A binder for this site on the bacterial large ribosomal subunit protein uL22 faced a mixed chemical problem. The surface offered a strand with backbone groups free to hydrogen bond, but its side chains interleaved greasy groups with positively charged lysines and arginines. Covering the former meant finding room, or partners, for the latter.

Target sequence: MEVRAKLRFVRMGPRKARLVADLIRGKGSEEAVNILRFTQKAAAKIISKLLKSAIANATQKKSIDIDRLYVKQITVDQGPMMKRFMPRALGRATTIRKKTSHIQIVLDEK

Starting binder: GKKEEMLSRVREALKKLKEENPDYNLDIPVEWFDGGVILYEPADIPEEIDEKISKIVEDVIDEVQ

Predicted starting complex, target first:
Amino acid sequence: MEVRAKLRFVRMGPRKARLVADLIRGKGSEEAVNILRFTQKAAAKIISKLLKSAIANATQKKSIDIDRLYVKQITVDQGPMMKRFMPRALGRATTIRKKTSHIQIVLDEK
Amino acid sequence: GKKEEMLSRVREALKKLKEENPDYNLDIPVEWFDGGVILYEPADIPEEIDEKISKIVEDVIDEVQ
Repeated sequence: MEVRAKLRFVRMGPRKARLVADLIRGKGSEEAVNILRFTQKAAAKIISKLLKSAIANATQKKSIDIDRLYVKQITVDQGPMMKRFMPRALGRATTIRKKTSHIQIVLDEK
Repeated sequence: GKKEEMLSRVREALKKLKEENPDYNLDIPVEWFDGGVILYEPADIPEEIDEKISKIVEDVIDEVQ
């Protein structure tokens, strides 16, 4: 039984997000939480929250034992580029395009 | 009014979308991360609804920036 959760529009390039995602792919759910807890990267905080949301859904709504949950899959897709105006000196403004990422996690039973 | 206005507008629009589509679980927490909004979507949202969510977020960003 798979449990899925998705995080969209993260203002982070996919490569940075994948570095953290790779740390937890295939890990048991509790081990993955601990890995993220001690990972000093911005992506770790948001991926940890996503993981905890998926664990809560599995254990509360589907009655899956947390000891049986593992990270079957975690994928990072490129999201839309978002425009930003950055004010500059002398009244000029510049359009900056920032990459976003969508992150999906799939938990399954061992 | 960037952070607070973006969060408020996205949350309000998603609440409307949820009311219009009661057959789906559209409880979508919205947070602020690194200068933008992020959404924690449940899995298995139909593609049509997912496209509406994308439009909401993009329109709010274009309007508030």

The 65-residue minibinder began with its second strand paired against the target's Lys6 and Arg8. Aromatic side chains reached toward the target's helical residues, while the binder's second helix lay over the target's Arg8, Phe9 and Met82. All structures and binding changes here came from computational prediction, not laboratory measurement. Each round mutated the best binder so far, the incumbent, and was compared with it.

## Round 1: positions 35 and 61

The mutations p.Gly35Glu and p.Ile61Val altered a loop glycine that grazed the target's Arg11 and Arg84, and a helix isoleucine that rested on its Met82. Predicted affinity fell, and the starting design stayed. The variant could not be placed reliably on the target, leaving the cause unclear.

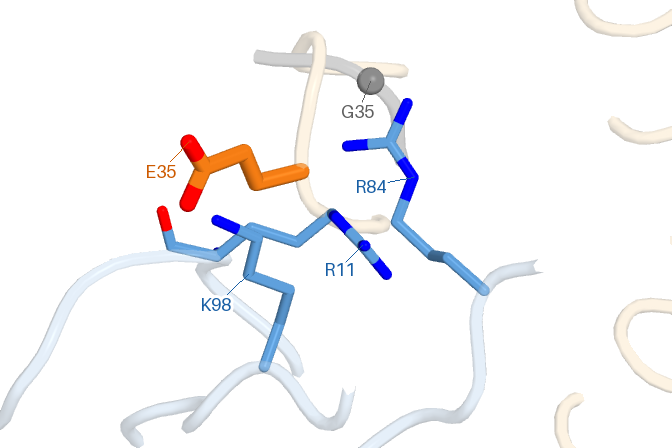
The p.Gly35Glu variant laid onto the earlier pose, with the old side chain gray, the new one orange, and target Arg11, Arg84 and Lys98 blue. The close-ups each come from a single predicted structure, whose polar contacts are dashed; the text follows the consensus of the predictions, so the two can differ.

## Round 2: position 34

The loop aspartate replaced in p.Asp34Arg only brushed the target's Arg11 and Arg84. Predicted affinity rose sharply, making this the new incumbent. The arginine lay against target Met12, perhaps adding useful nonpolar contact, but also sat near the like-charged Lys16. These contacts hardly accounted for so large a gain.

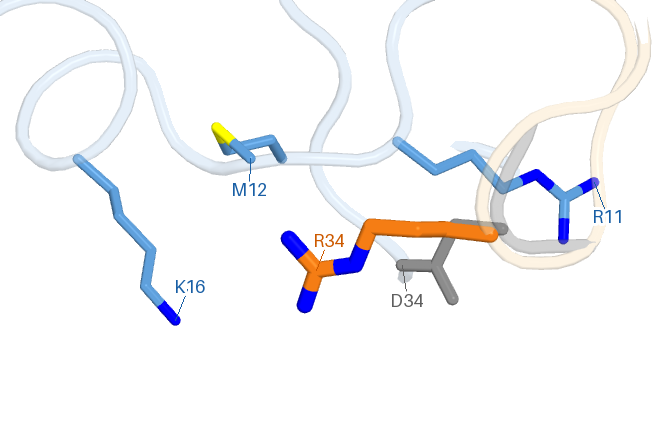
The p.Asp34Arg mutation with target Arg11, Met12 and Lys16.

## Round 3: positions 37 and 38

In the binder's second strand, p.Val37Ile changed a residue with only glancing contact to target Arg8 and Phe9, while p.Ile38Tyr changed one nestled against Leu7, Val10 and Ile46. The variant came out far behind in the prediction and was dropped. It docked differently: binder Ile37 paired its backbone with target Phe85, and Tyr38 lay against target Met82 and Arg84, hydrogen bonding to the latter. Tyrosine may have been too bulky for the original site, though neither mutation was tested alone.

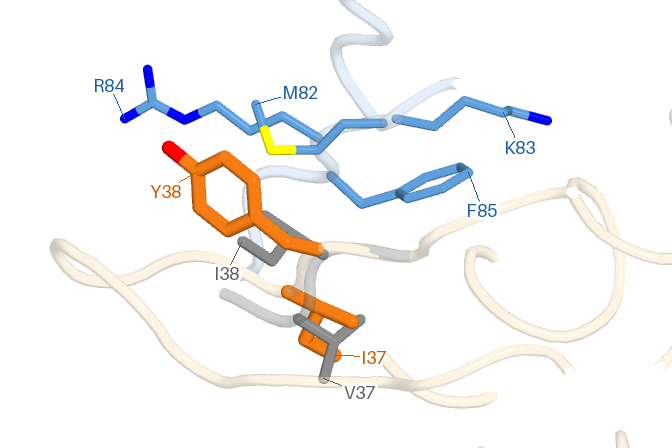
The p.Ile38Tyr and p.Val37Ile mutations near target Met82, Arg84 and Phe85, with the old binder laid onto the new pose.

## Round 4: positions 34, 37 and 39

This round combined p.Arg34Ile, p.Val37Ile and p.Leu39Glu. The arginine had touched target Met12, the valine had skimmed Arg8 and Phe9, and the leucine had covered Phe9 while its backbone paired with Arg8. Predicted affinity was much lower, so the incumbent held. No dependable binding arrangement emerged. A charge beside the Phe9 ring was one plausible liability among the three changes.

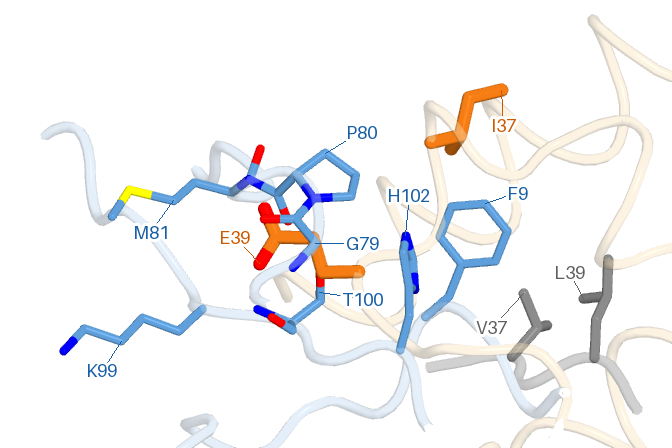
The p.Leu39Glu and p.Val37Ile mutations laid onto the earlier pose, near target Phe9, Pro80 and His102.

## Round 5: positions 41, 50 and 61

Both acids replaced by p.Glu41Arg and p.Asp50Ser formed salt bridges with the target's Lys6 and Arg8. Alongside them, p.Ile61Val shortened the side chain on target Met82. The set was expected to reduce affinity greatly and was discarded. The docking was too uncertain to read, but removing two negative charges and adding a positive one probably suited this basic patch poorly.

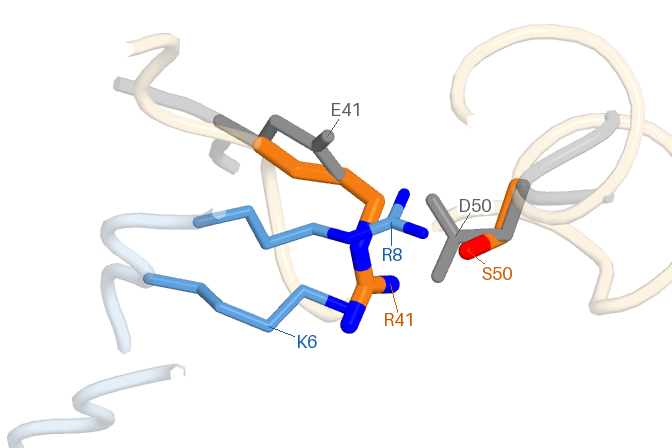
The p.Glu41Arg and p.Asp50Ser mutations laid onto the earlier pose, beside target Lys6 and Arg8.

## Round 6: position 40

With p.Tyr40Trp, a larger ring replaced the strand tyrosine that lay against target Leu7, Lys49 and Leu50. Predicted affinity fell, and tyrosine stayed. Tryptophan kept those partners and added target Ser53, but binder Glu31 lost its packing against target Lys49, and binder Phe33 left target Ala42. The extra bulk may have nudged the neighboring strand away.

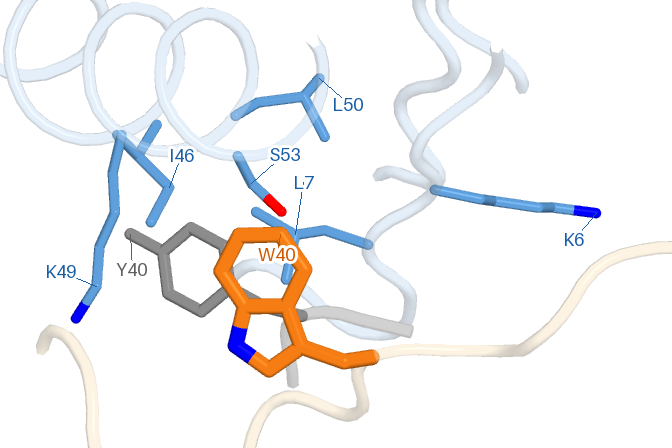
The p.Tyr40Trp mutation among target Leu7, Lys49, Leu50 and Ser53.

## Round 7: position 34

Next, p.Arg34Tyr replaced the loop arginine lying on target Met12, near Lys16. It came out behind in the prediction and was not kept. The ring settled on target Ala42 instead, and relieving the like-charge encounter apparently did not compensate for the swap.

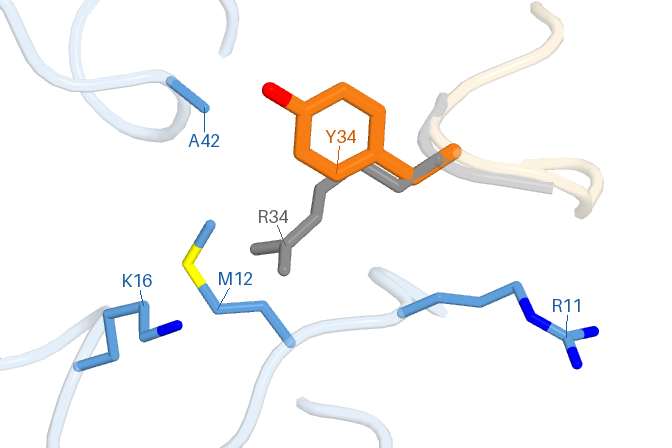
The p.Arg34Tyr mutation with target Met12, Lys16 and Ala42.

## Round 8: position 38

The mutation p.Ile38Val trimmed one carbon from the side chain touching target Leu7, Val10 and Ile46. Predicted affinity was lower, leaving the incumbent in place. Valine still met Leu7 and Val10 but no longer reached Ile46, suggesting that it underfilled this hydrophobic site.

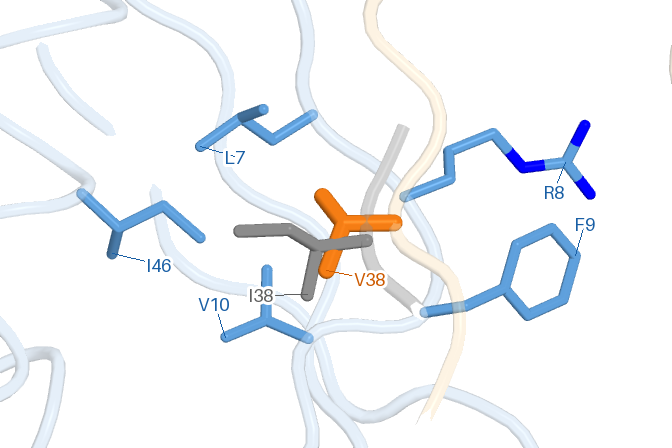
The p.Ile38Val mutation facing target Leu7, Val10 and Ile46.

## Round 9: positions 38, 43 and 44

Here p.Ile38Leu reshaped that same side chain, joined by two loop mutations, p.Ala43Ser and p.Asp44Phe. The alanine had rested on target Arg4, while the aspartate had no consistent partner. The trio came out ahead in the prediction and became the incumbent.

Leucine kept target Leu7, Val10 and Ile46, and serine only grazed Arg4 and Asn57. The backbone of binder Phe44 now paired with target Arg4, and that of binder Pro42 hydrogen bonded to target Asn57. Extended backbone bonding may have helped, but no single mutation could be credited.

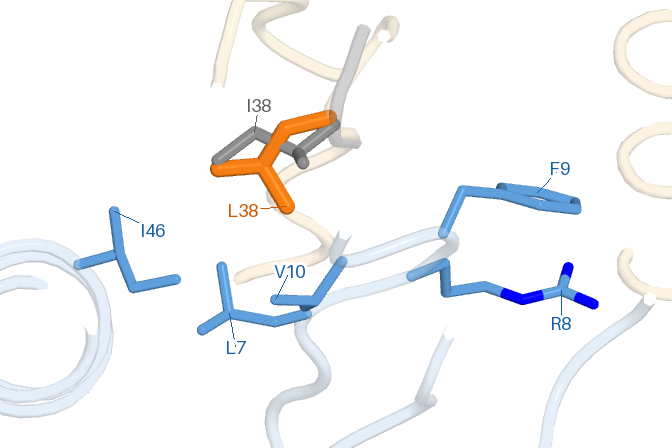
The p.Ile38Leu mutation facing target Leu7, Val10 and Ile46.

## Round 10: position 34

The mutation p.Arg34Lys preserved the charge of an arginine whose only notable feature in this incumbent was its proximity to target Lys16. Predicted affinity fell steeply, and arginine remained. Lysine made a backbone hydrogen bond to target Arg11, while binder Phe44 lost its pairing with target Arg4. Positive charge alone was evidently not what made arginine useful.

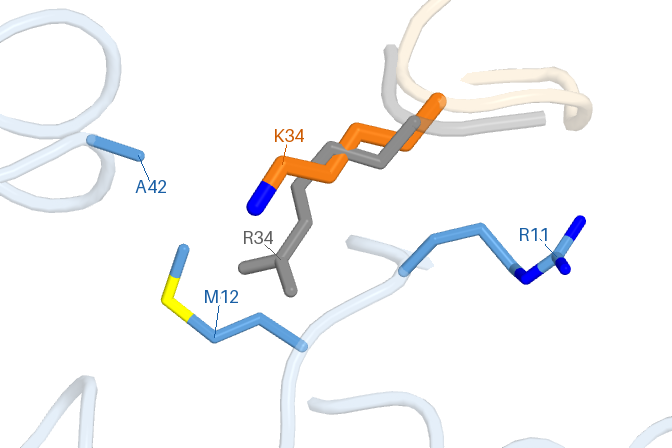
The p.Arg34Lys mutation with target Arg11, Met12 and Ala42.

## Round 11: position 57

In the binder's second helix, p.Val57Ala shrank a side chain resting on target Phe9. The mutation was expected to reduce affinity and was set aside. Alanine still touched the ring, as binder Glu58 now did, but binder Asp50 lost a backbone hydrogen bond to target Arg8. The helix may have shifted to fill the gap.

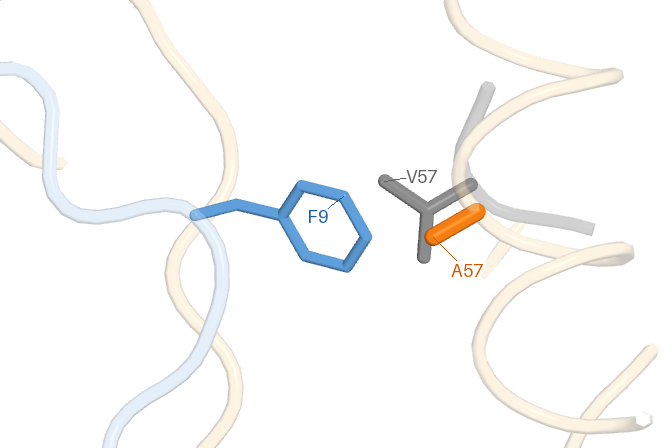
The p.Val57Ala mutation beside target Phe9.

## Round 12: positions 33 and 61

This round paired p.Phe33Trp, at a first-strand ring touching target Val10, Ala42 and Ile46, with p.Ile61Met, at the helix residue on target Met82. Predicted affinity rose, and both were carried forward. Tryptophan kept the old partners and added target Arg11 and Met12, while methionine spanned target Phe9 and Met82. Broader packing was the likely benefit, though their separate shares were unknown.

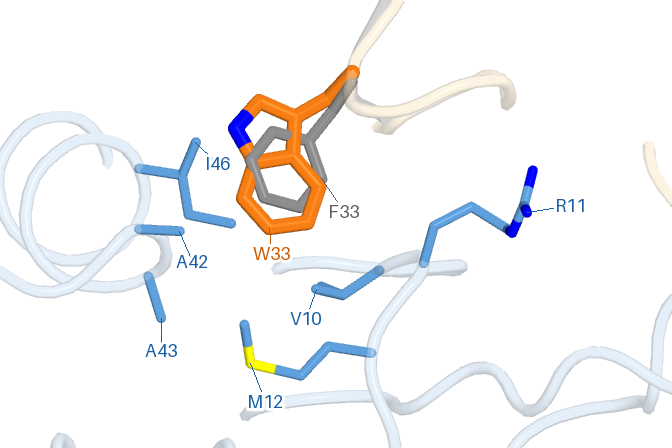
The p.Phe33Trp mutation among target Val10, Arg11, Met12, Ala42 and Ile46.

## Round 13: positions 34 and 44

The mutations p.Arg34Met and p.Phe44Leu changed two loop residues. The arginine's backbone now hydrogen bonded to target Arg11, and the phenylalanine both paired with and leaned on target Arg4. Predicted affinity was far lower, so neither was kept. Methionine preserved the backbone bond, but leucine found no stable partner, although binder Ser43 met Arg4. Binder Trp33 lost target Met12 and Ala42, and binder Tyr40 lost target Lys49, suggesting a widespread loosening.

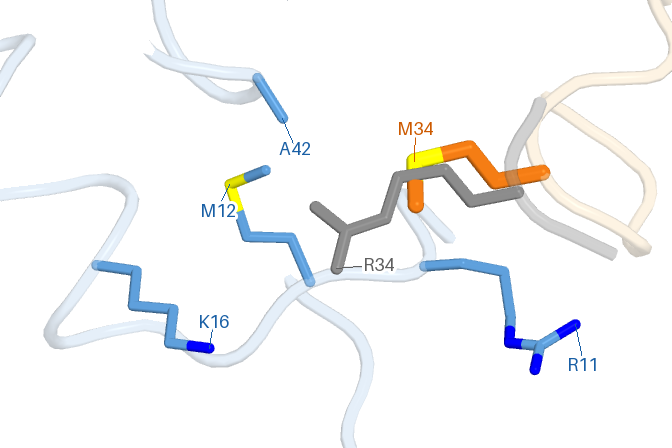
The p.Arg34Met mutation with target Arg11, Met12, Lys16 and Ala42.

## Round 14: position 34

With p.Arg34Asp, the original aspartate returned to the position bonded through its backbone to target Arg11. It came out far behind in the prediction, and the incumbent stood. That bond survived, but binder Gly35 lost its own bond to Arg11, and binder Trp33 left target Met12. Despite the basic surroundings, aspartate seemed to seat this loop poorly.

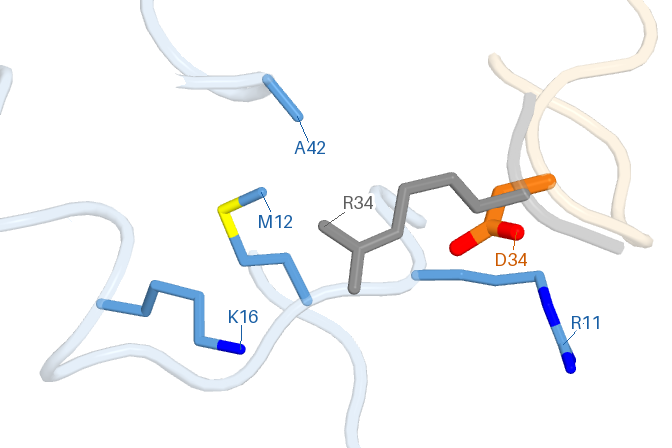
The p.Arg34Asp mutation with target Arg11, Met12, Lys16 and Ala42.

## Round 15: positions 40 and 44

Two aromatic rings were replaced by p.Tyr40Glu and p.Phe44Ala, the first from against target Leu7, Lys49 and Leu50, the second from target Arg4. Predicted affinity dropped sharply, and both rings were retained. Glutamate kept Leu7 and hydrogen bonded to target Ser53, but gave up Lys49 and Leu50. Alanine made no lasting contact, and binder Pro42 lost its bond to target Asn57. One new polar contact probably could not repay so much lost packing.

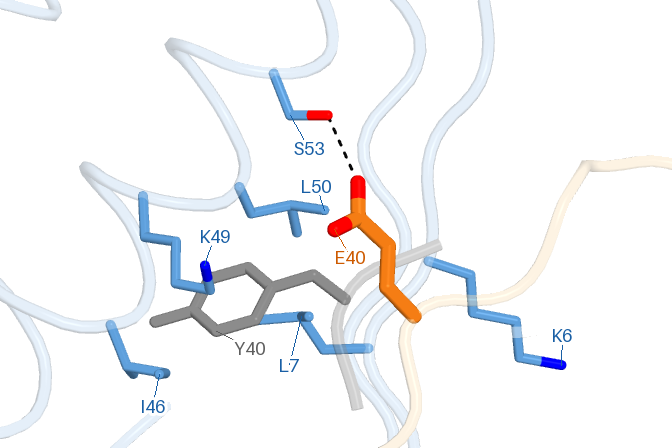
The p.Tyr40Glu mutation among target Leu7, Lys49, Leu50 and Ser53.

## Round 16: position 50

The helix aspartate changed by p.Asp50Trp formed salt bridges with target Lys6 and Arg8. This mutation was expected to reduce affinity substantially and was rejected. Tryptophan lay against Arg8 but could not replace the charge pairing. Binder Glu41 stopped packing against Arg8, binder Ser54 lost its hydrogen bond to it, and binder Phe44 unpaired from target Arg4. The small acid appeared to support a wider network.

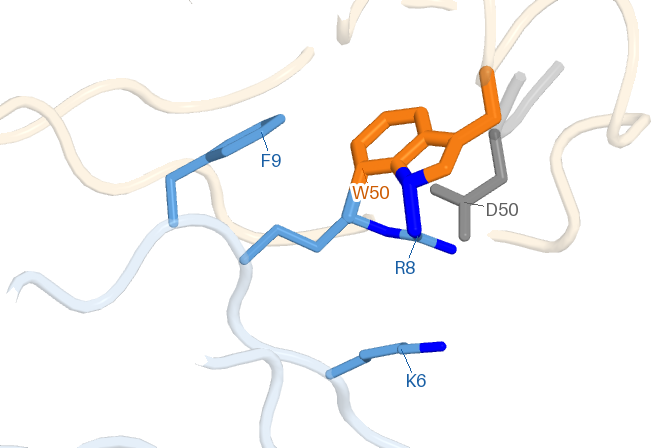
The p.Asp50Trp mutation beside target Lys6, Arg8 and Phe9.

## Round 17: positions 39 and 53

Two acids arrived with p.Leu39Glu and p.Ile53Glu. The strand leucine had paired with target Arg8 and covered both it and Phe9, while the helix isoleucine had only skimmed Arg8. Predicted affinity was much lower, and the incumbent was unchanged. As in round 4, which shared p.Leu39Glu, no trustworthy complex emerged. Losing nonpolar cover may have outweighed any attraction to Arg8, or the acids may have disturbed the binder's own packing.

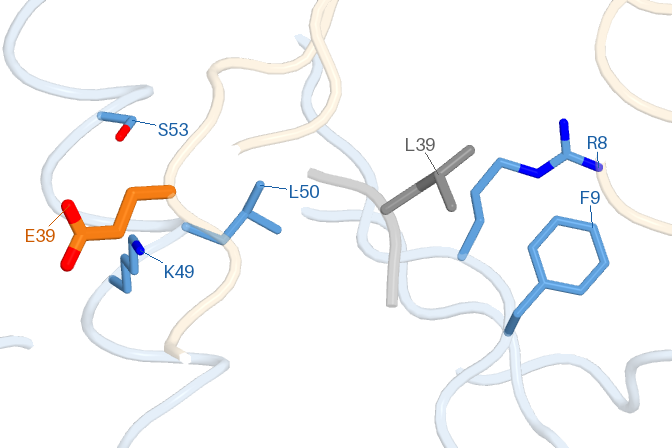
The p.Leu39Glu mutation laid onto the earlier pose, near target Arg8 and Phe9.

## Round 18: position 34

The mutation p.Arg34Asn put a short, neutral amide at the loop position whose backbone bonded to target Arg11. Predicted affinity was essentially unchanged, so arginine stayed. Asparagine kept that bond, added one to Arg11's backbone and packed against the residue. These contacts may have made up for whatever arginine supplied, and a positive charge appeared dispensable.

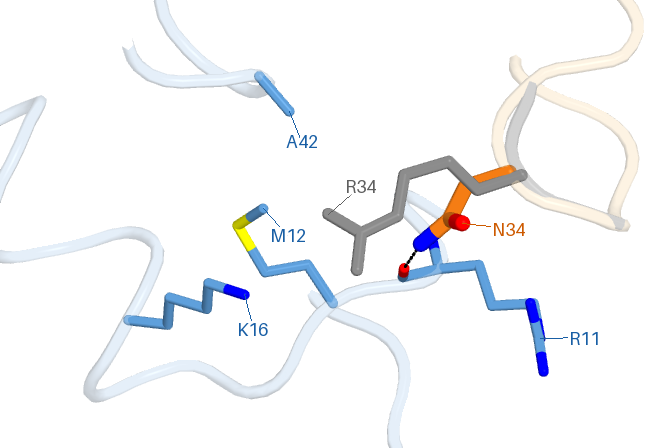
The p.Arg34Asn mutation with target Arg11, Met12, Lys16 and Ala42.

## Round 19: position 54

In p.Ser54Asn, a larger polar group replaced the helix serine that hydrogen bonded to target Arg8. The variant came out behind in the prediction and was not adopted. Asparagine preserved the bond, but binder Met61 lost contact with target Phe9, perhaps because the longer side chain displaced the helix.

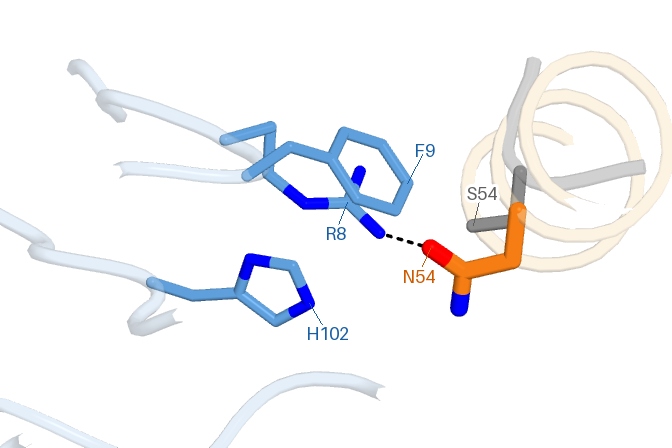
The p.Ser54Asn mutation with target Arg8, Phe9 and His102.

## What the target asked of a binder

The best design was the incumbent from round 12: GKKEEMLSRVREALKKLKEENPDYNLDIPVEWWRGGVLLYEPSFIPEEIDEKISKIVEDVMDEVQ

It carried p.Phe33Trp, p.Asp34Arg, p.Ile38Leu, p.Ala43Ser, p.Asp44Phe and p.Ile61Met. Its interface was confidently modelled, and its predicted affinity was far higher than the starting design's.

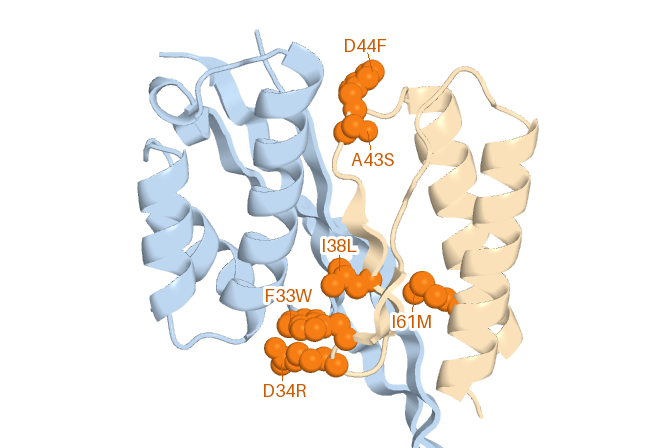
The final complex, with the target pale blue, the binder pale orange and the side chains that differ from the start as orange spheres.

The predictions favored backbone pairing from binder positions 39, 41 and 44 to target Arg8, Lys6 and Arg4. Around the target's Lys6 and Arg8, they favored binder acids at 41 and 50 and a small hydrogen-bonding serine at 54.

Nonpolar contacts needed the right size. The preferred binder had leucine or isoleucine at 38 to reach target Ile46, and tyrosine at 40 against target Leu7, Lys49 and Leu50. Its Leu39, Val57 and Met61 covered target Phe9, its Trp33 spread over target Val10, Met12 and Ile46, and its Phe44 lay on target Arg4, although Trp33, Phe44 and Met61 were only ever introduced with other mutations. At binder position 34, arginine or asparagine fared best, for reasons that neither charge nor contacts fully explained.

The predictions argued against shrinking positions 38 or 57, enlarging 40 or 54, and putting aspartate, lysine or tyrosine at 34. They also disfavored designs that removed the acids facing target Lys6 and Arg8, or that traded packing residues for new acids, however positive the nearby surface looked.